Client: My target is tRNA 2-thiouridine synthesizing protein A from Rhodobacterales.

Target sequence: MTAGAEIDARGLLCPLPVLRLRKALLSLSPGARAVLIATDPAAIIDVPHFCAEAGHRLLGMQDRPDGARAYTVQRGPDPSPDIQTDMTP

Starting nanobody: EVQLVESGGGLVQPGGSLRLSCAASGRTSSIIAMGWFRQAPGQEREFVALIMKSTGRTDYSDSAKGRFTISRDNAKNTVYLQMNSLKPEDTGVYFCAAIVLRSGIHIYWGQGTQVTVSS

Predicted complex (target, then binder):
């Protein structure tokens, strides 16, 4: 298995699934993947919205047999000043 | 790019029905799901219904379940929302959304169509 995180947020309602995803992504290196498992229907818009604002990439969403939906997110680059993470302009 | 055009909104009395349509055009081959969201004044946009292109699986909000039906015409890249037993709390602007998988997931929105449920 490659490095990554799985966040079980089944039964949690907005804003908790996205907050859990945000916390997990902060612990990952840029380019790493996390999978959020959520039952809240609002996640279908909350997750893409969060990814766009935070600079992450939502790679896919898959229905699960248990009725939840898995959201695969790739951590984007650090949102940093020009010195800390910027290797080029 | 995907363009979405909604139609079918209007003024209706409580208990009435409306059928919304959303036609997708442009780069529609990468659409993986289409759905409907709504926004009441002063509120955030909320989920109403979604249909997955490949499996046809539908999802509904609690408020829509049993009253609204989402369906799709694959040949026309068009989705419909049949809204029955409408209530004043269903009032709002209804937006069509297309979920696209190309290089990541992207959401495209229509302009919205007003639904008003009032005596």
């Amino acid at each position: 298995m490659t490095a990554g995180a799985e966040i079980d947020a089944r039964g949690l309602l907005c804003p908790l699934p996205v907050l859990r995803l945000r916390k997990a992504l902060l612990s990952l290196s840029p380019g790493a993947r996390a999978v959020l498992i959520a039952t809240d229907p609002a996640a279908i818009i909350d997750v893409p919205h969060f990814c766009a604002e935070a600079g992450h990439r939502l790679l896919g969403m898959q229905d699960r047999p248990d009725g939840a939906r898995a959201y695969t997110v790739q951590r984007g680059p650090d949102p940093s000043p020009d010195i800390q993470t910027d290797m080029t302009p | 790019e995907v363009q979405l055009v909604e139609s079918g909104g209007g003024l209706v009395q409580p208990g009435g029905s409306l059928r919304l349509s959303c036609a997708a055009s442009g780069r529609t081959s990468s659409i993986i799901a289409m759905g409907w969201f709504r926004q009441a004044p002063g509120q955030e946009r909320e989920f109403v219904a979604l249909i997955m292109k490949s499996t046809g699986r539908t999802d509904y909000s609690d408020s829509a379940k049993g009253r609204f039906t989402i369906s799709r015409d694959n040949a026309k890249n068009t989705v419909y929302l049949q809204m029955n037993s409408l209530k004043p709390e269903d009032t709002g602007v209804y937006f069509c959304a297309a979920i696209v998988l190309r290089s990541g997931i992207h959401i495209y929105w229509g302009q919205g169509t007003q639904v008003t449920v009032s005596s």

Consultant: Every structure and outcome here is computed, with each edit judged at a predicted interface rather than measured.

Client: Numbering each chain sequentially, what happens with R57G in the nanobody's CDR2 and I107H in CDR3?

Consultant: The modelled interface deteriorates, and the mutant has no reliable pose. In the starting design, binder R57 forms a salt bridge with target D63 and a hydrogen bond to the backbone of G67, while I107 rests on target P48. Glycine removes the first side chain and histidine makes the second more polar, so either could be responsible. The start remains the running best.

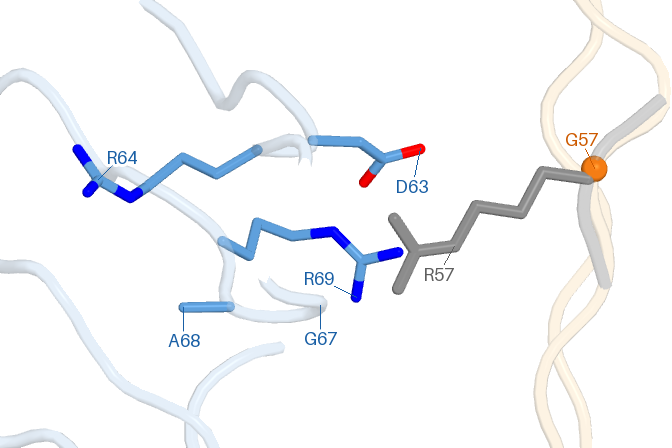
R57G, overlaid on the earlier pose near target D63, G67 and R69, with the old side chain gray, the new residue orange and the target blue. Throughout, dashed lines are the polar contacts of just the one model drawn; a bond that most other predictions lack is treated as absent in the text.

Client: What about I99M with G104E, both in CDR3?

Consultant: The modelled interface improves greatly. M99 keeps isoleucine's contact with target I44 and also reaches M61, which binder M52 now meets too. Where G104 only grazed target R57 and L58, glutamate lies against that arginine and forms a salt bridge. Complementary charge is a plausible benefit, though the two effects cannot be separated. Both edits enter the running best.

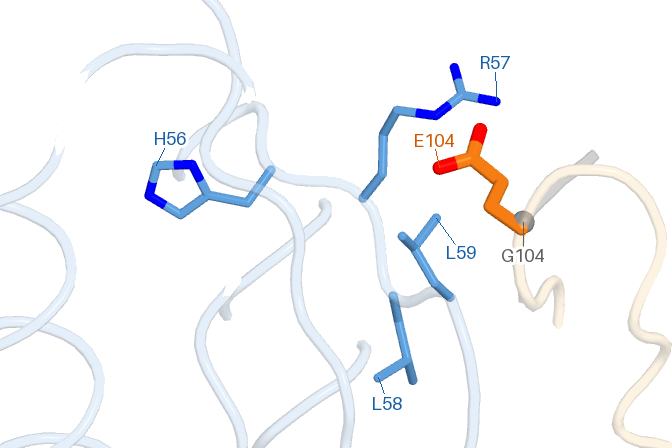
G104E beside target H56, R57, L58 and L59.

Client: And R102T with I107A, in the same loop?

Consultant: This pair improves the modelled interface and is carried forward. Position 102 has no consistent target contact with either residue. A107 gives up the packing on target P48 and just brushes I45. Binder I32 gains target M61, but other contacts go, including F47 with target I44 and M99 with M61. These contacts do not readily explain the gain.

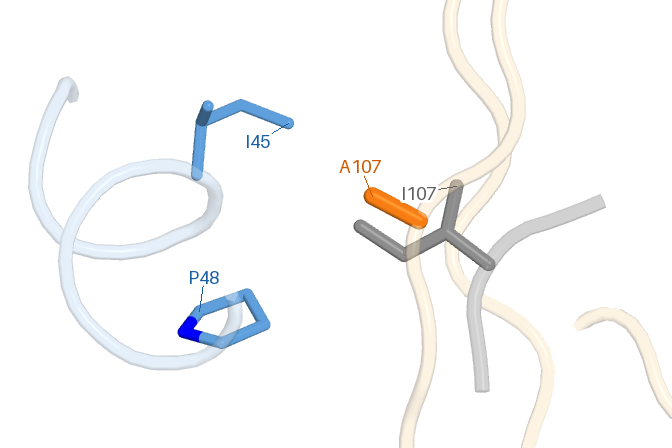
I107A near target I45 and P48.

Client: How does S103P in CDR3 fare?

Consultant: It makes the modelled interface deteriorate sharply, so serine stays. The backbone of S103 hydrogen-bonds to target R57, whereas proline loses that bond and hardly meets the arginine. Proline restricts backbone geometry and has no amide hydrogen, which may prevent the loop from settling against this strand.

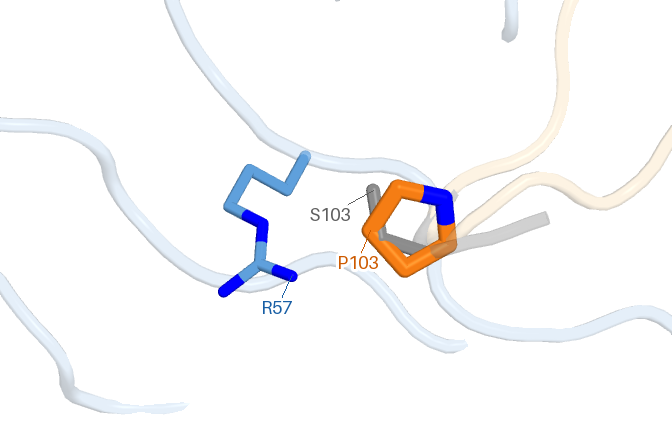
S103P next to target R57.

Client: What does M99W do?

Consultant: The modelled interface deteriorates badly, with no dependable pose. In the running best, M99 sits against I44 and P48 on the target's helix. Tryptophan is also hydrophobic, but its large, rigid rings probably cannot fit where a flexible methionine does. M99 is retained.

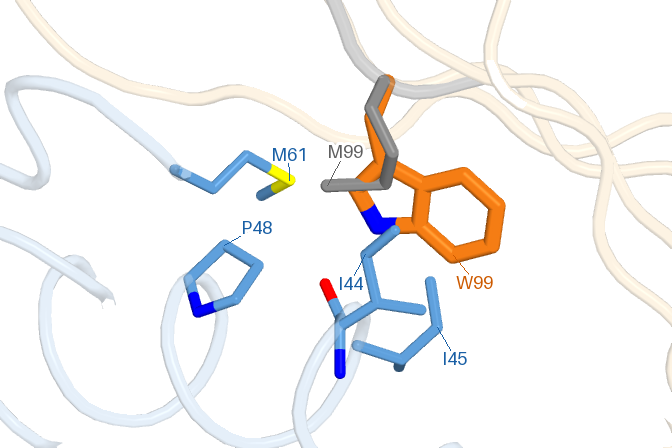
M99W, superimposed on the earlier pose, with target I44, I45, P48 and M61.

Client: Suppose we combine S103D and A107K?

Consultant: There is a large deterioration in the modelled interface, and neither edit is kept. Beforehand, S103 has its backbone bond to target R57 and A107 lightly touches target I45. The mutant cannot be placed with confidence, so any new salt bridge from aspartate is speculation. A long, charged lysine may suit the nonpolar helix face poorly, but the cause is unresolved.

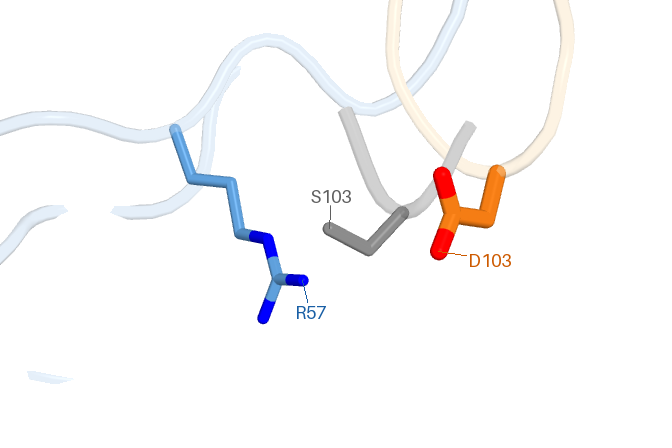
S103D alongside target R57.

Client: What comes of L101F and H106L in CDR3?

Consultant: The modelled interface is essentially unchanged. Phenylalanine turns a glancing contact with target L59 into real packing, while position 106 makes no lasting contact as histidine or leucine. The added hydrophobic contact brings no net benefit in this pair, and the running best stays as it is.

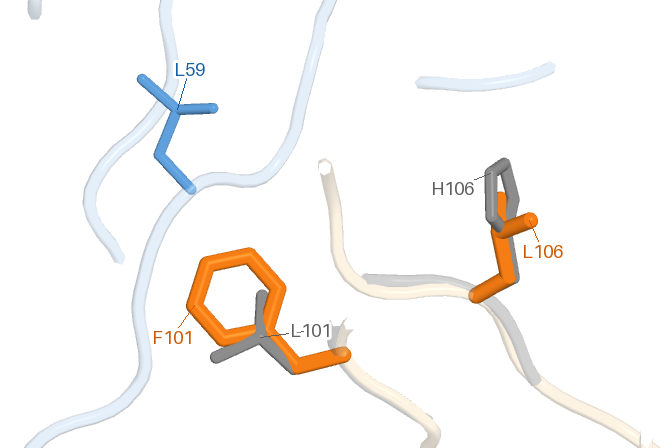
L101F and H106L, with target L59.

Client: How about D59R in CDR2 together with E104N?

Consultant: Together they cause the modelled interface to deteriorate steeply, leaving the pose uncertain. Binder D59 touches target P41 and pairs with R69, while E104 pairs with target R57. The edits reverse one negative charge and neutralize the other, plausibly spoiling the match to both arginines. Both acidic residues stay.

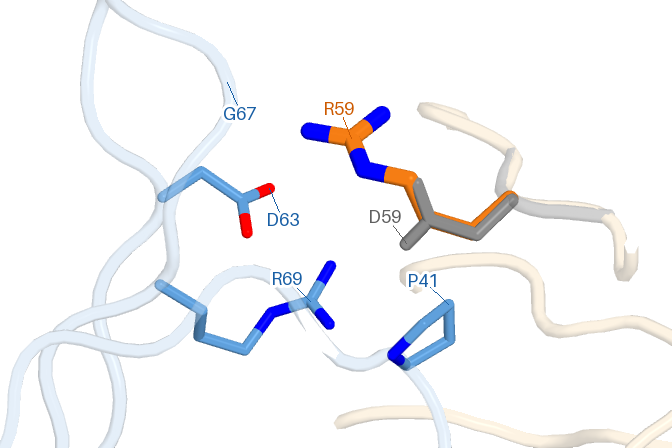
D59R, laid onto the earlier pose, near target P41, D63, G67 and R69.

Client: And the binder's R57I alone?

Consultant: The modelled interface deteriorates severely, and no trustworthy pose emerges. Isoleucine would remove a like charge near target R69, but it can supply neither the salt bridge to D63 nor the hydrogen bond to the G67 backbone. A long polar side chain seems to suit this spot, which also fits the glycine mutant. Arginine stays.

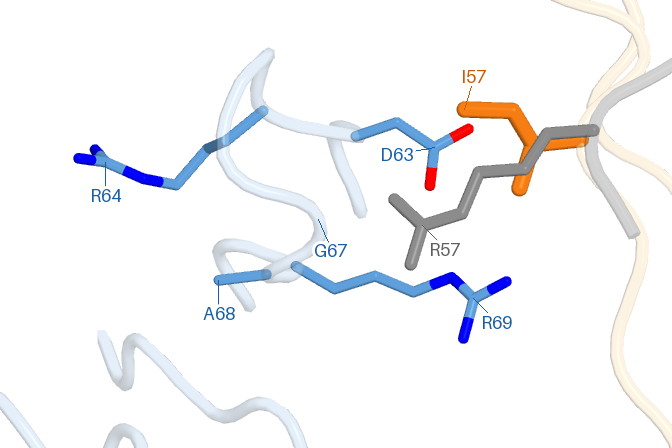
Binder R57I beside target D63, G67 and R69.

Client: What is the result of M99A?

Consultant: The modelled interface improves, making this the running best. Alanine loses methionine's contact with target P48 but still touches I44. Binder I32 moves from target M61 to I44, A33 joins it there, and framework F37 gains target A42. A smaller side chain apparently lets its neighbours close around the helix. Binder R57 loses its salt bridge to D63, so that particular bond looks dispensable.

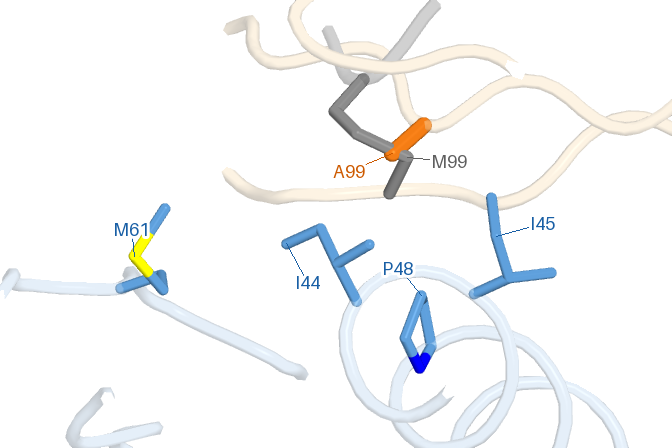
M99A among target I44, I45, P48 and M61.

Client: What if we pair I32L in CDR1 with E104R?

Consultant: A major deterioration of the modelled interface follows, and both are dropped. Unlike I32, leucine does not pack on target I44 and only skims M61, while binder M52 shifts from target R69 to I44. R104 still lies against target R57, but two positive charges replace the salt bridge. Either repulsion or the altered packing could account for the loss.

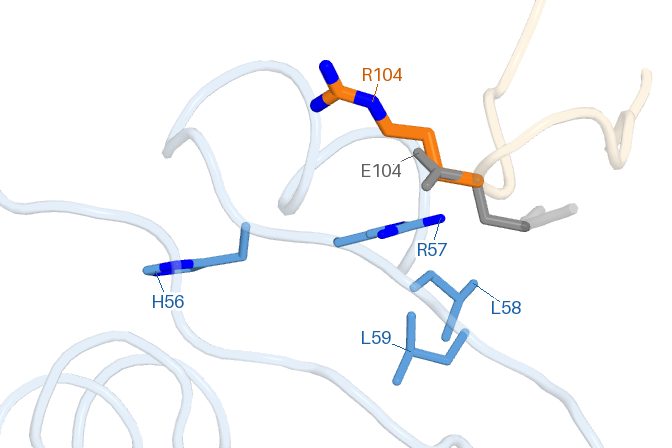
E104R near target H56, R57, L58 and L59.

Client: And I32Y with A99R?

Consultant: Here the modelled interface deteriorates heavily, without a credible pose. I32 and A99 both pack against target I44 in the running best. Their replacements bring bulk and polarity, including a full charge, to that hydrophobic side chain. Crowding is a reasonable guess, though neither edit can be singled out, and neither is kept.

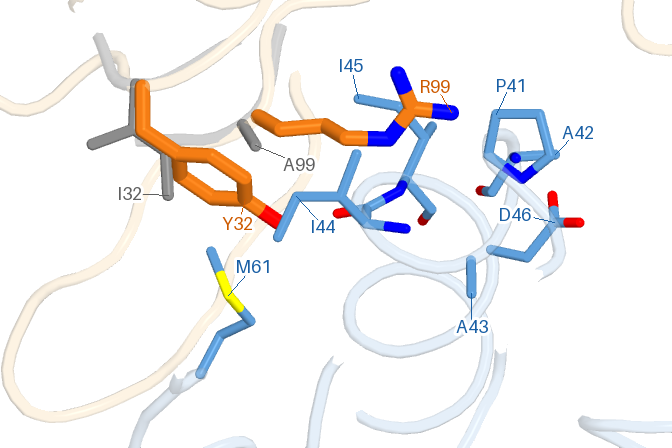
A99R and I32Y, overlaid on the earlier pose, around target residues P41 to D46 and M61.

Client: What does A99I give, restoring the starting residue?

Consultant: The modelled interface deteriorates strongly. Isoleucine touches target M61 as well as I44, binder I32 returns to M61, and binder R57 recovers its salt bridge with D63. However, I32 and A33 lose target I44, and F37 loses A42. This largely reverses the rearrangement seen with alanine, suggesting that a close fit around the helix matters more than those recovered contacts. A99 stays.

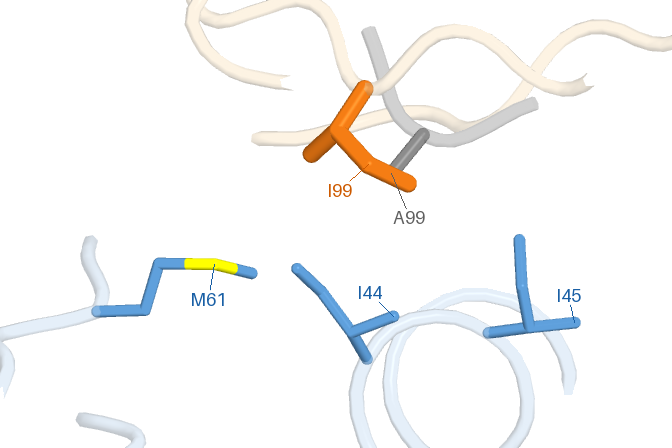
A99I with target I44, I45 and M61.

Client: How does A107F turn out?

Consultant: It produces a marked deterioration in the modelled interface. By now A107 packs on target P48 and H49, whereas phenylalanine meets I44, P48 and M61, and the pose shifts. Salt bridges return between binder R57 and target D63, and between binder D59 and target R69. Yet I32, A33 and F37 lose the same helix contacts as with A99I. The ring probably wedges the binder out of position, so alanine is retained.

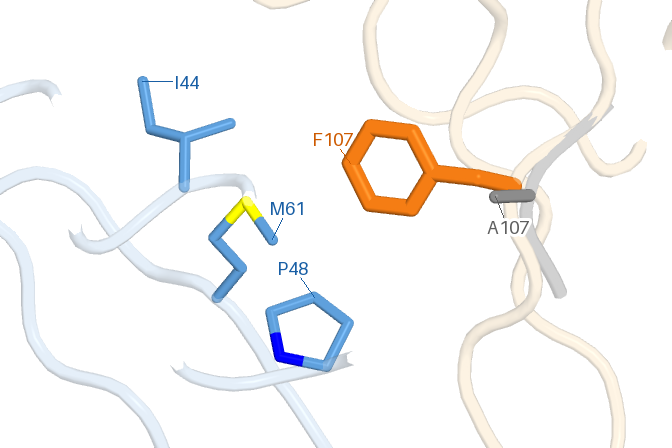
A107F near target I44, P48 and M61, with the old binder laid onto the new pose.

Client: What about I32F with D59G?

Consultant: The modelled interface deteriorates considerably, and the running best stands. F32 packs on target M61 instead of I44, and glycine keeps only a trace of aspartate's contact with P41. Binder L50 gains target I45, but A33 loses I44, M52 loses R69, and I105 loses its backbone hydrogen bond to L58. The disturbance reaches both helix and strand, with neither edit's share isolated.

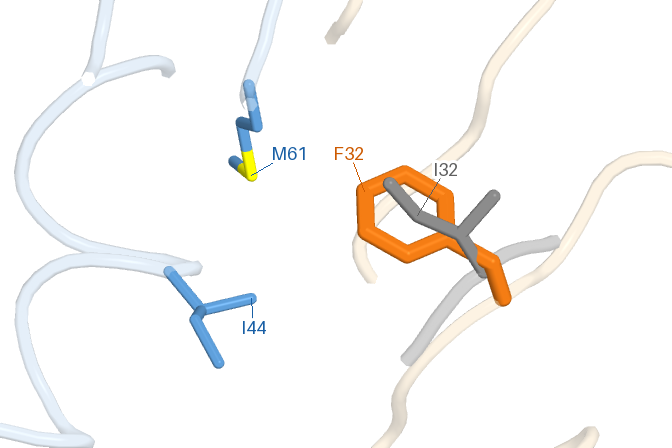
I32F beside target I44 and M61.

Client: And S103L with A107R?

Consultant: With these, the modelled interface deteriorates sharply and the pose is in doubt, so neither is adopted. In the running best, S103 only brushes target L59, while A107 fits against P48 and H49. Arginine may be too large there, in keeping with the lysine and phenylalanine mutants, but leucine could also disturb the loop.

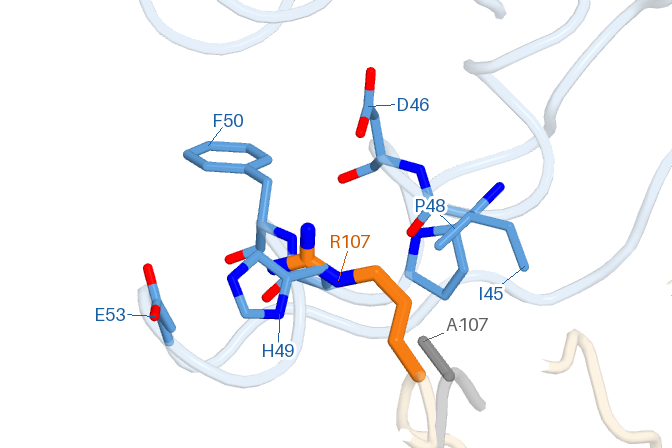
A107R, superimposed on the earlier pose, near target I45, D46, P48, H49, F50 and E53.

Client: Which design is best overall, and what does this target want?

Consultant: The best carries I99A, R102T, G104E and I107A. Its modelled interface is greatly improved over the start and is predicted with confidence.

Final sequence: EVQLVESGGGLVQPGGSLRLSCAASGRTSSIIAMGWFRQAPGQEREFVALIMKSTGRTDYSDSAKGRFTISRDNAKNTVYLQMNSLKPEDTGVYFCAAAVLTSEIHAYWGQGTQVTVSS

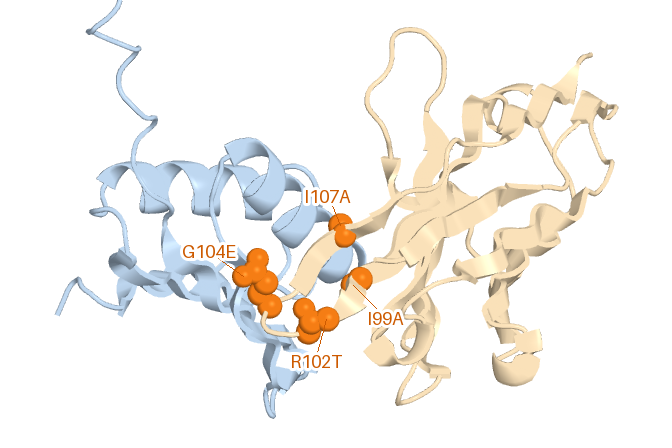
The whole final complex, with the target pale blue, the binder pale orange and the side chains that differ from the start as orange spheres.

Consultant: The predictions favor a close, mostly hydrophobic fit around the target's helix. Binder I32, A33, L50 and A99 surround target I44, while F37, A97 and W109 cover I45. Binder F47, L50 and D59 meet target P41, and framework R45 and W109 hydrogen-bond to target H49. Positions 99 and 107 do best with alanine, apparently because it leaves room for this fit.

Along the target's strand, the predictions favor an acidic residue at binder 104 facing target R57, and a hydrophobic I105 that packs on P48, L58 and G60 while bonding to the L58 backbone. They also support keeping binder R57 and S103, although the final contacts do not explain why. The case for I32, D59 and E104 is less direct, since each changes only alongside another edit.

The edits to avoid are bulky or positively charged residues at 99 and 107, proline at 103, and probably a positive charge at 104. Extra salt bridges or contacts with target M61 are not expected to compensate for losing the packing around I44.